Target, nuclear transport factor 2 from Dictyostelium discoideum: MQSVDPQVVGVGKQFVEHYYGIFDSNRAGLTQIYQQQTTLTWEGKFLSGADAIVKHIVELPFQQTNRKINSIDCQQTYQPGIMITVTGTLIIDGEAKNQLKFVQVFNLASNNGSFLLINDFFRLVLD

Starting minibinder, 79 residues: SSTKGLSSEEKEEAVEEGIEYLKKIIRDKLKNGVELTKKDVKEIVYDYSDKYGFSPNIAFRIWFRVHFFAEELQEKLSQ

Computed backbone of the complex, before any changes:
């Protein structure tokens, strides 16, 4: 039976927990994750570079987010690196009646024994 | 009328119509000297969303688009 290398899955899950831990506690801290070469597409809006990306995220019109992650899928890439797909639900500012389904994709590039976030896609799933 | 039961194409049309309508409302208010807080913009968007029965995801997408439009326009008008 074929399966993804457990180390790849472990790294990808650790990244996701770290990323959302920062986002949901103090998203200005995402400056420690986004790089000069990173691109983000947020609901169709393309952003390039850490400064533009973090500014966009900080300026989103809410204070607090909480989320439940439904799935995390990880695969090794040819780059090399790790592609990560996340699905879940998001609650904005404690308004539990407004649970927002989302998908997010992270592309991590391997760099000298660590991983750098290179590509990021965020989409709300319309229901 | 609710957006539940609409095709994907009908949902996208409703989203774009709502965004365009709300942008017009926001623009008219700002050009007439009305100051709009972030809370004011949210209320305008969600009152519209409630009227048309939009799902939470559709309402948030509309709010996100209208929010940045309003912020950019207010900044330009204040210069």
């Amino acid at each position: 039976m074929q399966s993804v290398d457990p180390q790849v899955v472990g790294v990808g899950k650790q990244f996701v927990e770290h990323y959302y831990g920062i986002f949901d506690s103090n998203r200005a801290g995402l400056t420690q994750i986004y790089q000069q070469q990173t691109t983000l597409t947020w609901e169709g809006k393309f952003l390039s570079g850490a400064d533009a990306i973090v500014k966009h995220i900080v300026e989103l019109p809410f204070q607090q987010t909480n989320r439940k992650i439904n799935s995390i899928d990880c695969q090794q890439t040819y780059q090399p690196g790790i592609m990560i797909t996340v699905t879940g639900t998001l609650i904005i500012d404690g308004e539990a009646k407004n649970q927002l389904k989302f998908v997010q994709v992270f592309n991590l590039a391997s760099n000298n024994g660590s991983f750098l976030l290179i590509n990021d896609f965020f989409r709300l799933v319309l229901d | 009328s609710s957006t539940k039961g609409l095709s994907s194409e009908e949902k996208e049309e409703a989203v774009e119509e709502g965004i365009e309508y709300l942008k017009k409302i926001i623009r008219d208010k700002l050009k007439n000297g009305v100051e709009l807080t972030k809370k004011d913009v949210k209320e305008i968007v969600y009152d519209y969303s409630d009227k048309y029965g939009f799902s939470p995801n559709i309402a948030f997408r509309i709010w996100f688009r209208v929010h940045f439009f309003a912020e950019e326009l207010q900044e330009k008008l204040s210069q």

The site combined nonpolar target residues (Trp42, Leu60, Pro61, Phe62, Ile92, Leu100, Leu124, Leu126) with charged ones such as Glu43, Lys45 and Glu59. The binder faced it mainly through helix 3, where every swap lay unless noted otherwise. All structures and binding outcomes here were computed, not measured. Each candidate was compared with the parent, the best design at that point.

## Candidate 1

N57Q/W63L/F68Q replaced three contacting residues. Binder Asn57 had hydrogen-bonded to the target backbone at Lys101 and Val125, Trp63 had rested on target Pro61, and Phe68 had lain against target His56, Glu59 and Leu60. Predicted affinity diminished versus the parent. No reliable pose emerged, so contacts could not explain the loss.

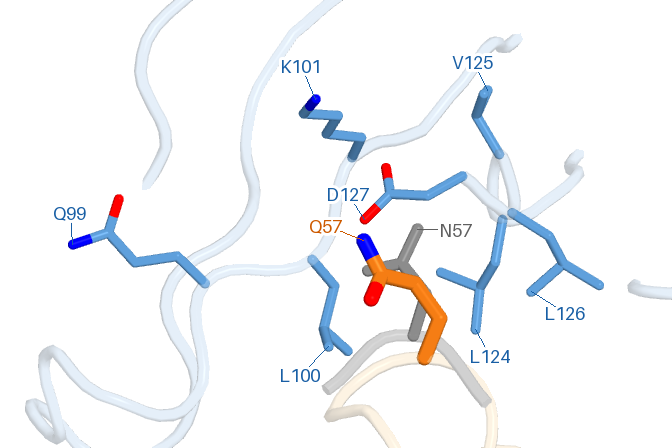
N57Q near target Lys101 and Val125, with the old side chain gray, the new one orange and target residues blue. Dashes in these pictures mark polar contacts in a single prediction; some don't hold up in repeat predictions, and the text doesn't count them.

## Candidate 2

N57R/I58L changed the same asparagine and its neighbor Ile58, which had grazed target Leu126. In this variant, modelled binding was far weaker than in the parent. The pose was again uncertain. Arginine may have been too large so near the target backbone, but its effect was not isolated.

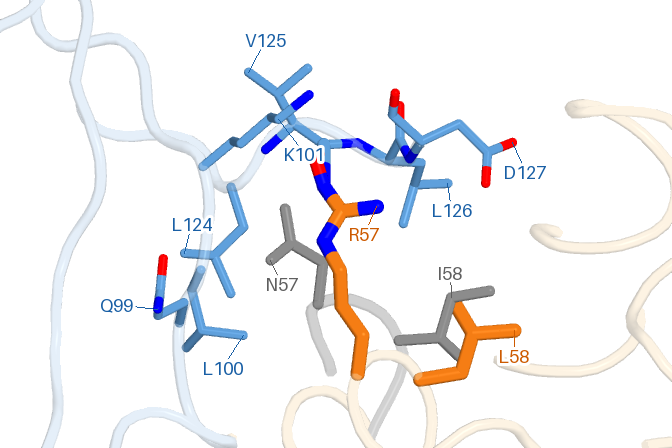
N57R/I58L near target Leu100, Lys101, Val125 and Leu126.

## Candidate 3

W63Y/R65H altered the ring on target Pro61 and binder Arg65, which had no steady partner. The predicted change in binding was an increase, and this became the parent. Tyr63 kept the proline contact, while binder His65 and Arg61 settled against target Glu43; binder Lys42 lost its salt bridge to target Glu95. Closer packing around Glu43 may have helped, though neither swap was tested alone.

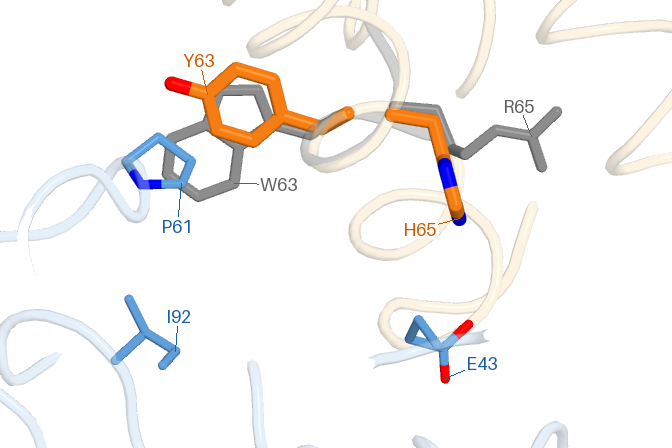
W63Y/R65H with target Glu43, Pro61 and Ile92.

## Candidate 4

P56S replaced a proline that had lightly brushed target Lys97, Asn98 and Leu100. With it introduced, predicted binding stayed about the same, and the parent was kept. Ser56 hydrogen-bonded to the Lys97 backbone, perhaps gaining little over a bond to water.

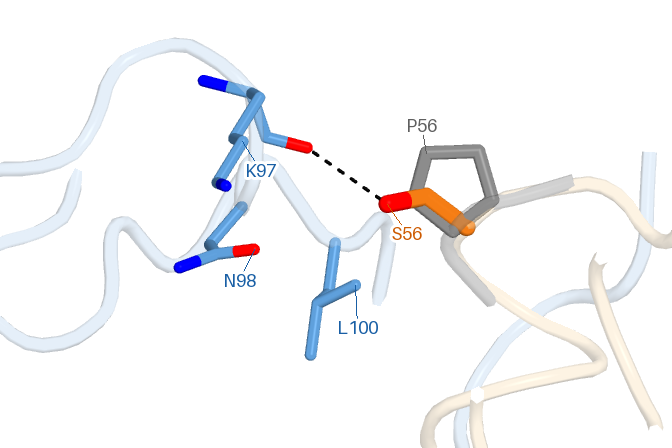
P56S with target Lys97, Asn98 and Leu100.

## Candidate 5

N57Q/Y63L lengthened the amide lying on target Leu100 and Leu126 and removed the ring on target Pro61. When the pair was applied, computed binding stayed flat. Gln57 kept both backbone hydrogen bonds, and Leu63 still met Pro61, now joined by binder Lys42. Both replacements appeared adequate, but neither was carried forward.

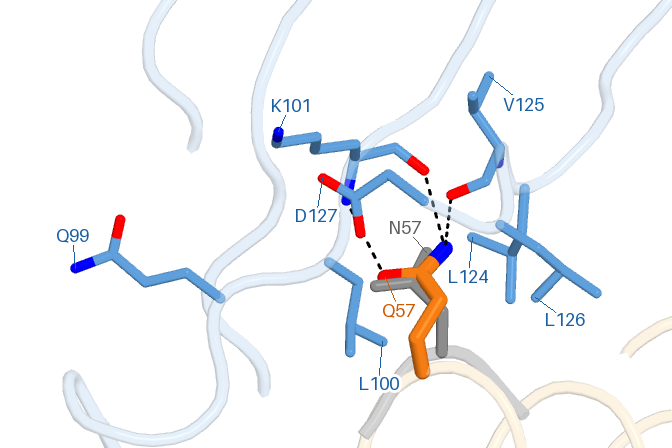
N57Q with target Leu100, Lys101, Val125 and Leu126.

## Candidate 6

N57Q alone changed the residue bonded to the target backbone at Lys101 and Val125. Predicted affinity was retained, and the parent stood. Glutamine preserved those bonds and added packing against Val125, suggesting that either amide could serve here.

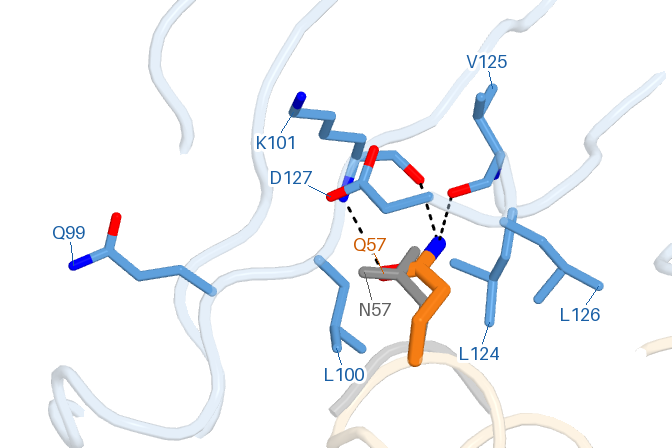
N57Q beside target Lys101 and Val125.

## Candidate 7

F60M/E71L/S78A replaced binder Phe60, which had leaned on target Leu100, and two residues without lasting contacts. This variant was predicted to bind more strongly and became the parent. Met60 stayed on Leu100, Leu71 reached target Glu59, and Ala78 remained unengaged. Removing an acid near Glu59 may have helped, although binder Glu75 now approached it. A better fit by flexible methionine was also possible.

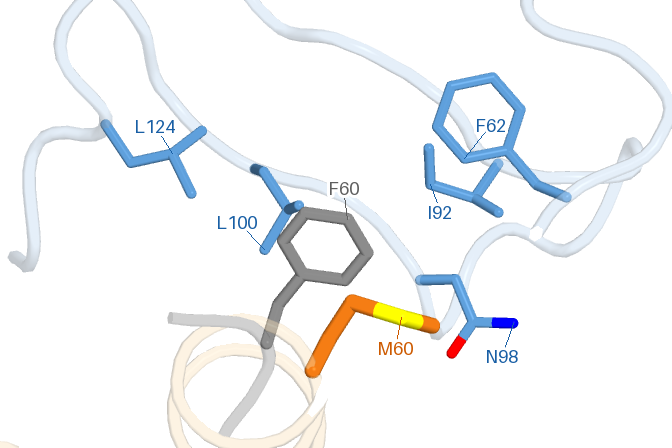
F60M among target Phe62, Ile92, Leu100 and Leu124.

## Candidate 8

F64M/F68E/E75K changed two rings and an acid. Binder Phe64 had covered target Trp42, Pro61, Phe62 and Leu124; Phe68 had met target Trp42, His56, Glu59 and Leu60; Glu75 had sat near Glu59. The computed change in binding was a large decrease. Met64 kept the old partners, while Glu68 and Lys75 formed salt bridges with target Lys45 and Glu59, respectively. These apparently could not repay the packing lost at binder positions 65, 68 and 71.

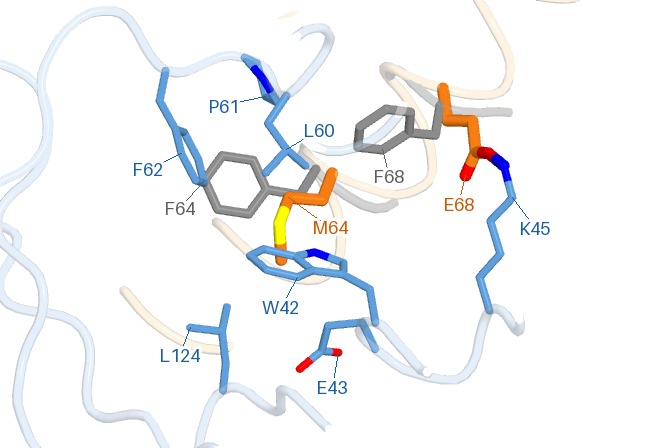
F64M/F68E with target Trp42, Lys45, Leu60 and Phe62.

## Candidate 9

N57Q/Y63L/F68E replaced residues resting on target Leu100, Pro61 and the patch around His56, respectively. With these introduced, predicted binding weakened greatly. Gln57 and Leu63 held their places, but Glu68 left the patch for target Lys45. Since the first two swaps had been neutral in an earlier parent, F68E was the likeliest cause.

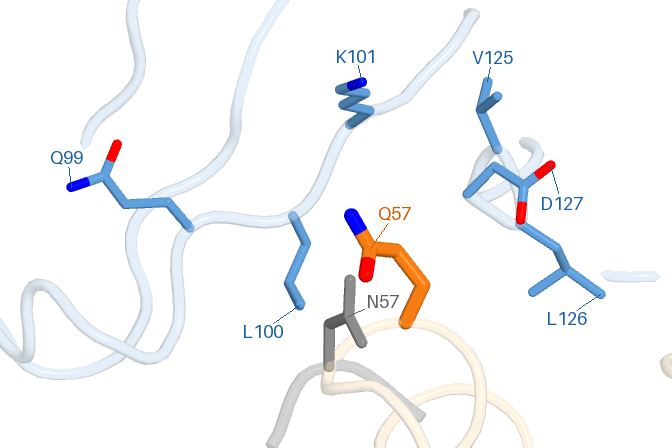
N57Q with target Leu100, Val125 and Leu126.

## Candidate 10

K4S/F68E changed a binder loop lysine with no steady contact and the ring against target Trp42, His56, Glu59 and Leu60. When both were applied, modelled binding went down. Ser4 found no partner, and Glu68 again paired with target Lys45. The ion pair probably offered less than burying a nonpolar ring had.

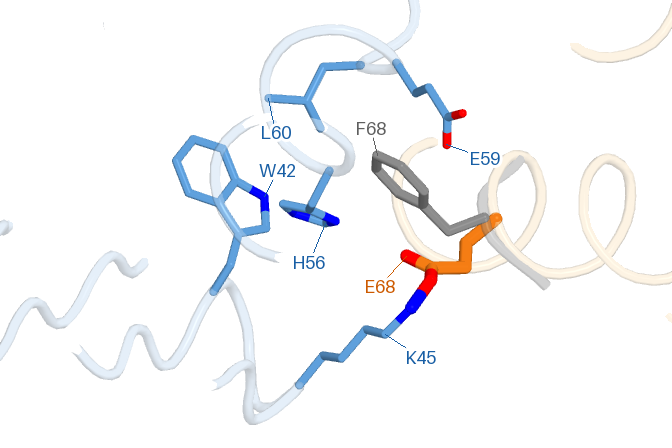
F68E with target Trp42, Lys45, His56 and Leu60.

## Candidate 11

K11N/F68N replaced that ring and Lys11 of binder helix 1, which had skimmed target Leu126 and Asp127. Predicted affinity diminished sharply versus the parent. Asn11 hydrogen-bonded to the Asp127 backbone and Asn68 to target Lys45, while binder Phe64 lost target Trp42. An uncharged polar residue thus also abandoned the patch, suggesting that charge was not the whole problem.

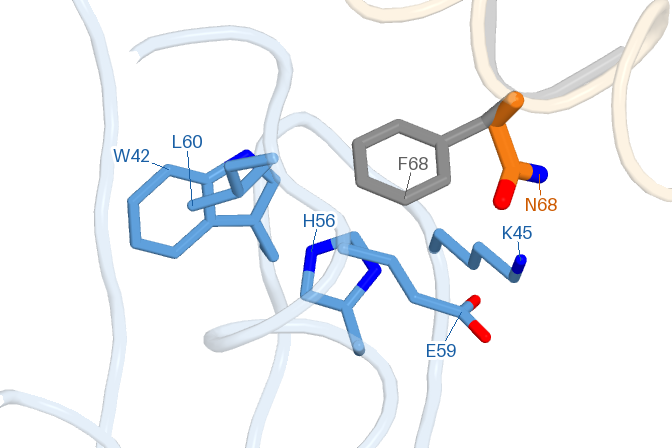
F68N with target Trp42, Lys45 and His56.

## Candidate 12

Y63L/F68M/E75A removed the rings on target Pro61 and the His56 patch, plus the acid near target Glu59. In this variant, computed binding was far weaker than in the parent. Leu63 kept Pro61, Ala75 had no partner, and Met68 only grazed target Lys45 and His56. Binder His65 also slipped off target Glu43. Nonpolar character alone seemed insufficient at 68, though the other swaps may have contributed.

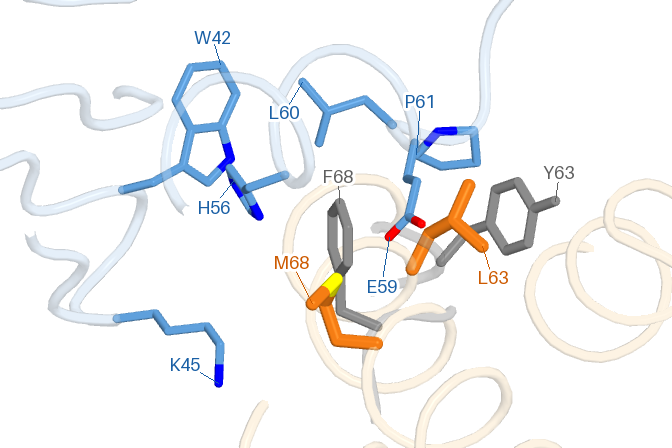
F68M/Y63L with target Lys45, His56 and Pro61.

## Candidate 13

F64M/F68N replaced both phenylalanines that had touched target Trp42. The predicted change in binding was a decrease. Met64 kept target Trp42, Phe62 and Leu124 but lost Pro61, and Asn68 turned to target Lys45. Reduced coverage of the nonpolar surface was the likely cost.

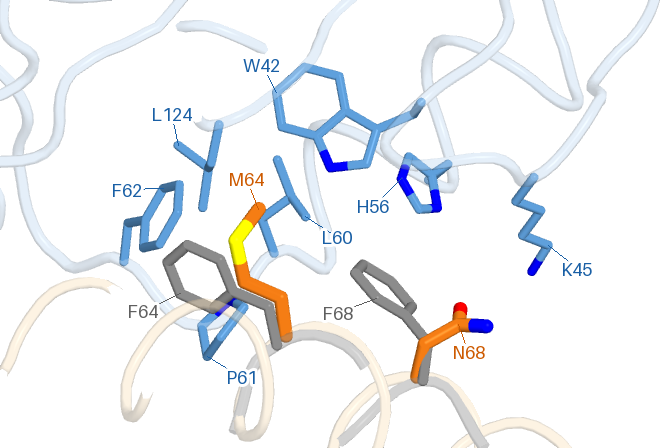
F64M/F68N with target Trp42, Lys45, Phe62 and Leu124.

## Candidate 14

A59R put a long, charged side chain where alanine had made no steady target contact. With it introduced, predicted binding improved, and this became the parent. Arg59 only brushed target Asn98, so the contacts did not explain the gain.

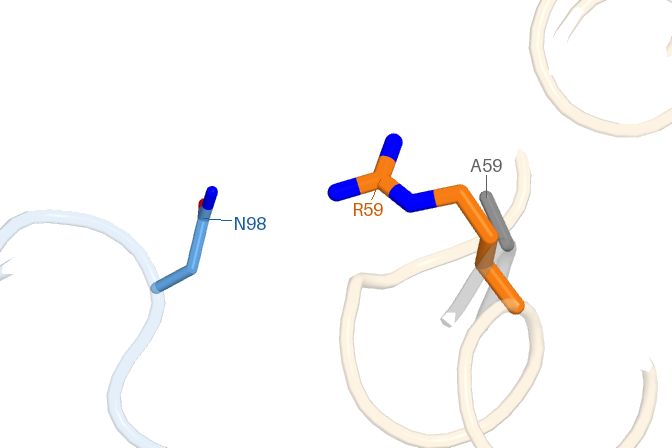
A59R beside target Asn98.

## Candidate 15

Y63V/H67W/E75Y changed two residues on target Pro61, of which His67 had also hydrogen-bonded to the target backbone at Glu59, and a glutamate just reaching target Lys55. When these were applied, computed binding went down. Val63 and Trp67 preserved the old contacts, and Tyr75 added a hydrogen bond to Glu59. The contacts gave no clear reason, though valine's low helix propensity was one possibility.

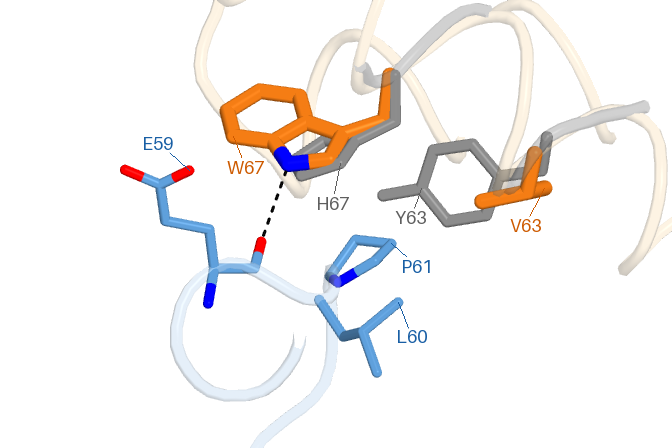
H67W/Y63V with target Glu59, Leu60 and Pro61.

## Candidate 16

E72D/E75A shortened binder Glu72, which had formed a salt bridge with target Lys45, and removed the acid grazing target Lys55. Predicted affinity was retained, and the parent stayed. Asp72 scarcely reached Lys45 and Ala75 had no partner, so the bridge seemed dispensable.

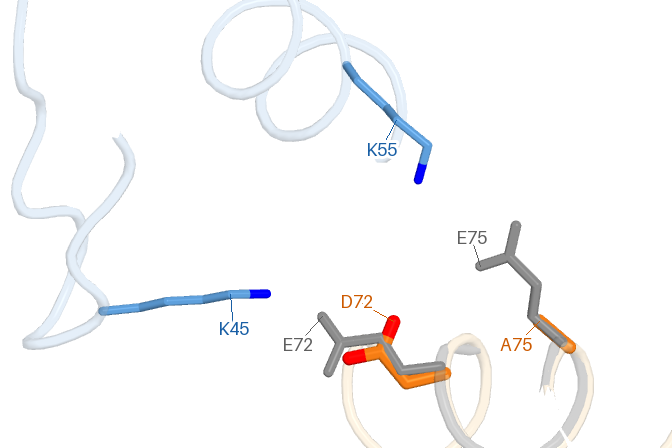
E72D/E75A with target Lys45 and Lys55.

## Candidate 17

E12M/F64M/F68K replaced Glu12 of binder helix 1, which had brushed target Leu126, and both rings on target Leu60. In this variant, modelled binding was far weaker than in the parent. Met12 had no steady contact, Met64 lost Leu60, and Lys68 paired with target Glu59 but sat near target Lys55. Lost packing and repulsion between the lysines plausibly outweighed the salt bridge.

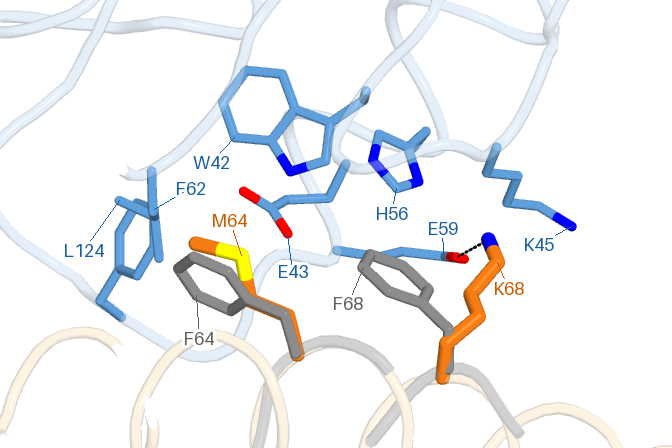
F64M/F68K with target Trp42, His56, Glu59 and Phe62.

## Candidate 18

F68E alone removed the ring lying on target His56, Glu59 and Leu60. The computed change in binding was a decrease. Glu68 once more formed a salt bridge with target Lys45. This swap was therefore costly by itself, probably because it uncovered the patch.

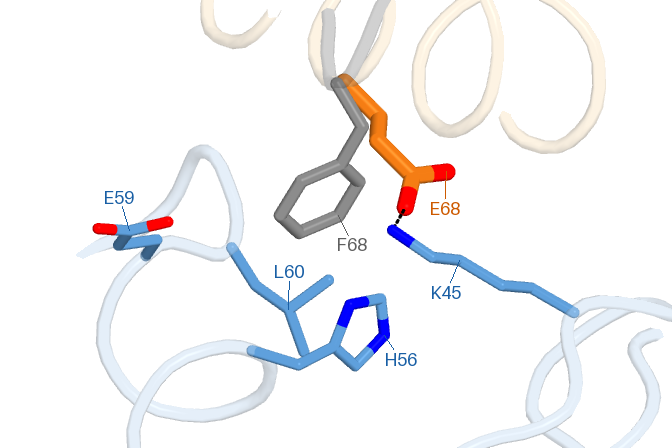
F68E with target Lys45, His56, Glu59 and Leu60.

## Candidate 19

F64L replaced the ring nestled among target Trp42, Leu60, Pro61, Phe62 and Leu124. With it introduced, predicted binding stayed about the same, and the parent was kept. Leu64 held Trp42, Pro61 and Phe62, suggesting that a smaller nonpolar side chain could suffice here.

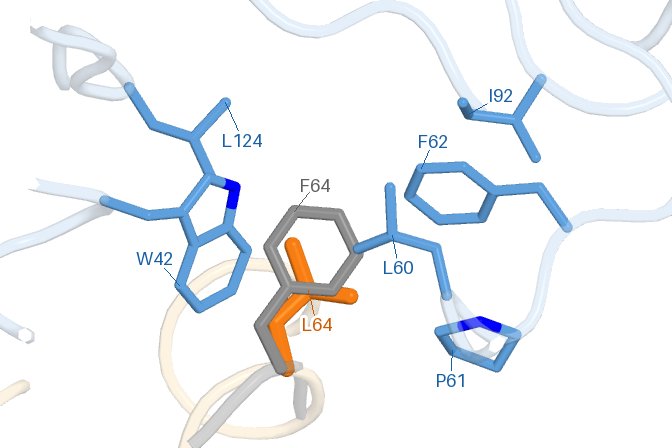
F64L with target Trp42, Pro61, Phe62 and Leu124.

## The best design and the target's preferences

Candidate 14 ranked best, carrying A59R/F60M/W63Y/R65H/E71L/S78A. It was predicted to bind far better than the start, and its interface was modelled with confidence.

Its sequence: SSTKGLSSEEKEEAVEEGIEYLKKIIRDKLKNGVELTKKDVKEIVYDYSDKYGFSPNIRMRIYFHVHFFALELQEKLAQ

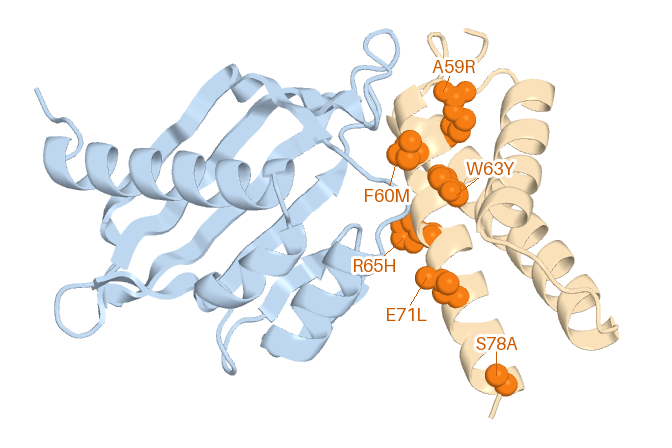
The whole final complex, with the target pale blue, the binder pale orange and side chains that differ from the start as orange spheres.

The predictions favored a largely nonpolar face on binder helix 3. Met60 lay on target Ile92, Leu100 and Leu124, Phe64 on the surface around target Trp42 and Phe62, and Phe68 on target His56, Glu59 and Leu60. Phenylalanine at 68 was the clearest preference: every candidate lacking it fared worse, although only glutamate was tested alone. Position 64 accepted leucine, and position 63 could cover target Pro61 with tyrosine or leucine.

Around that face, the predictions favored an amide at binder position 57 to hydrogen-bond with the target backbone, and arginine at 59 for reasons that stayed unclear. The best design also placed Arg61 and His65 against target Glu43, and His67 and Leu71 against target Glu59, though their separate contributions were unknown. The changes to avoid were N57R/I58L, Y63V/H67W/E75Y and, most consistently, trading the packing of Phe68 for a salt bridge or hydrogen bond.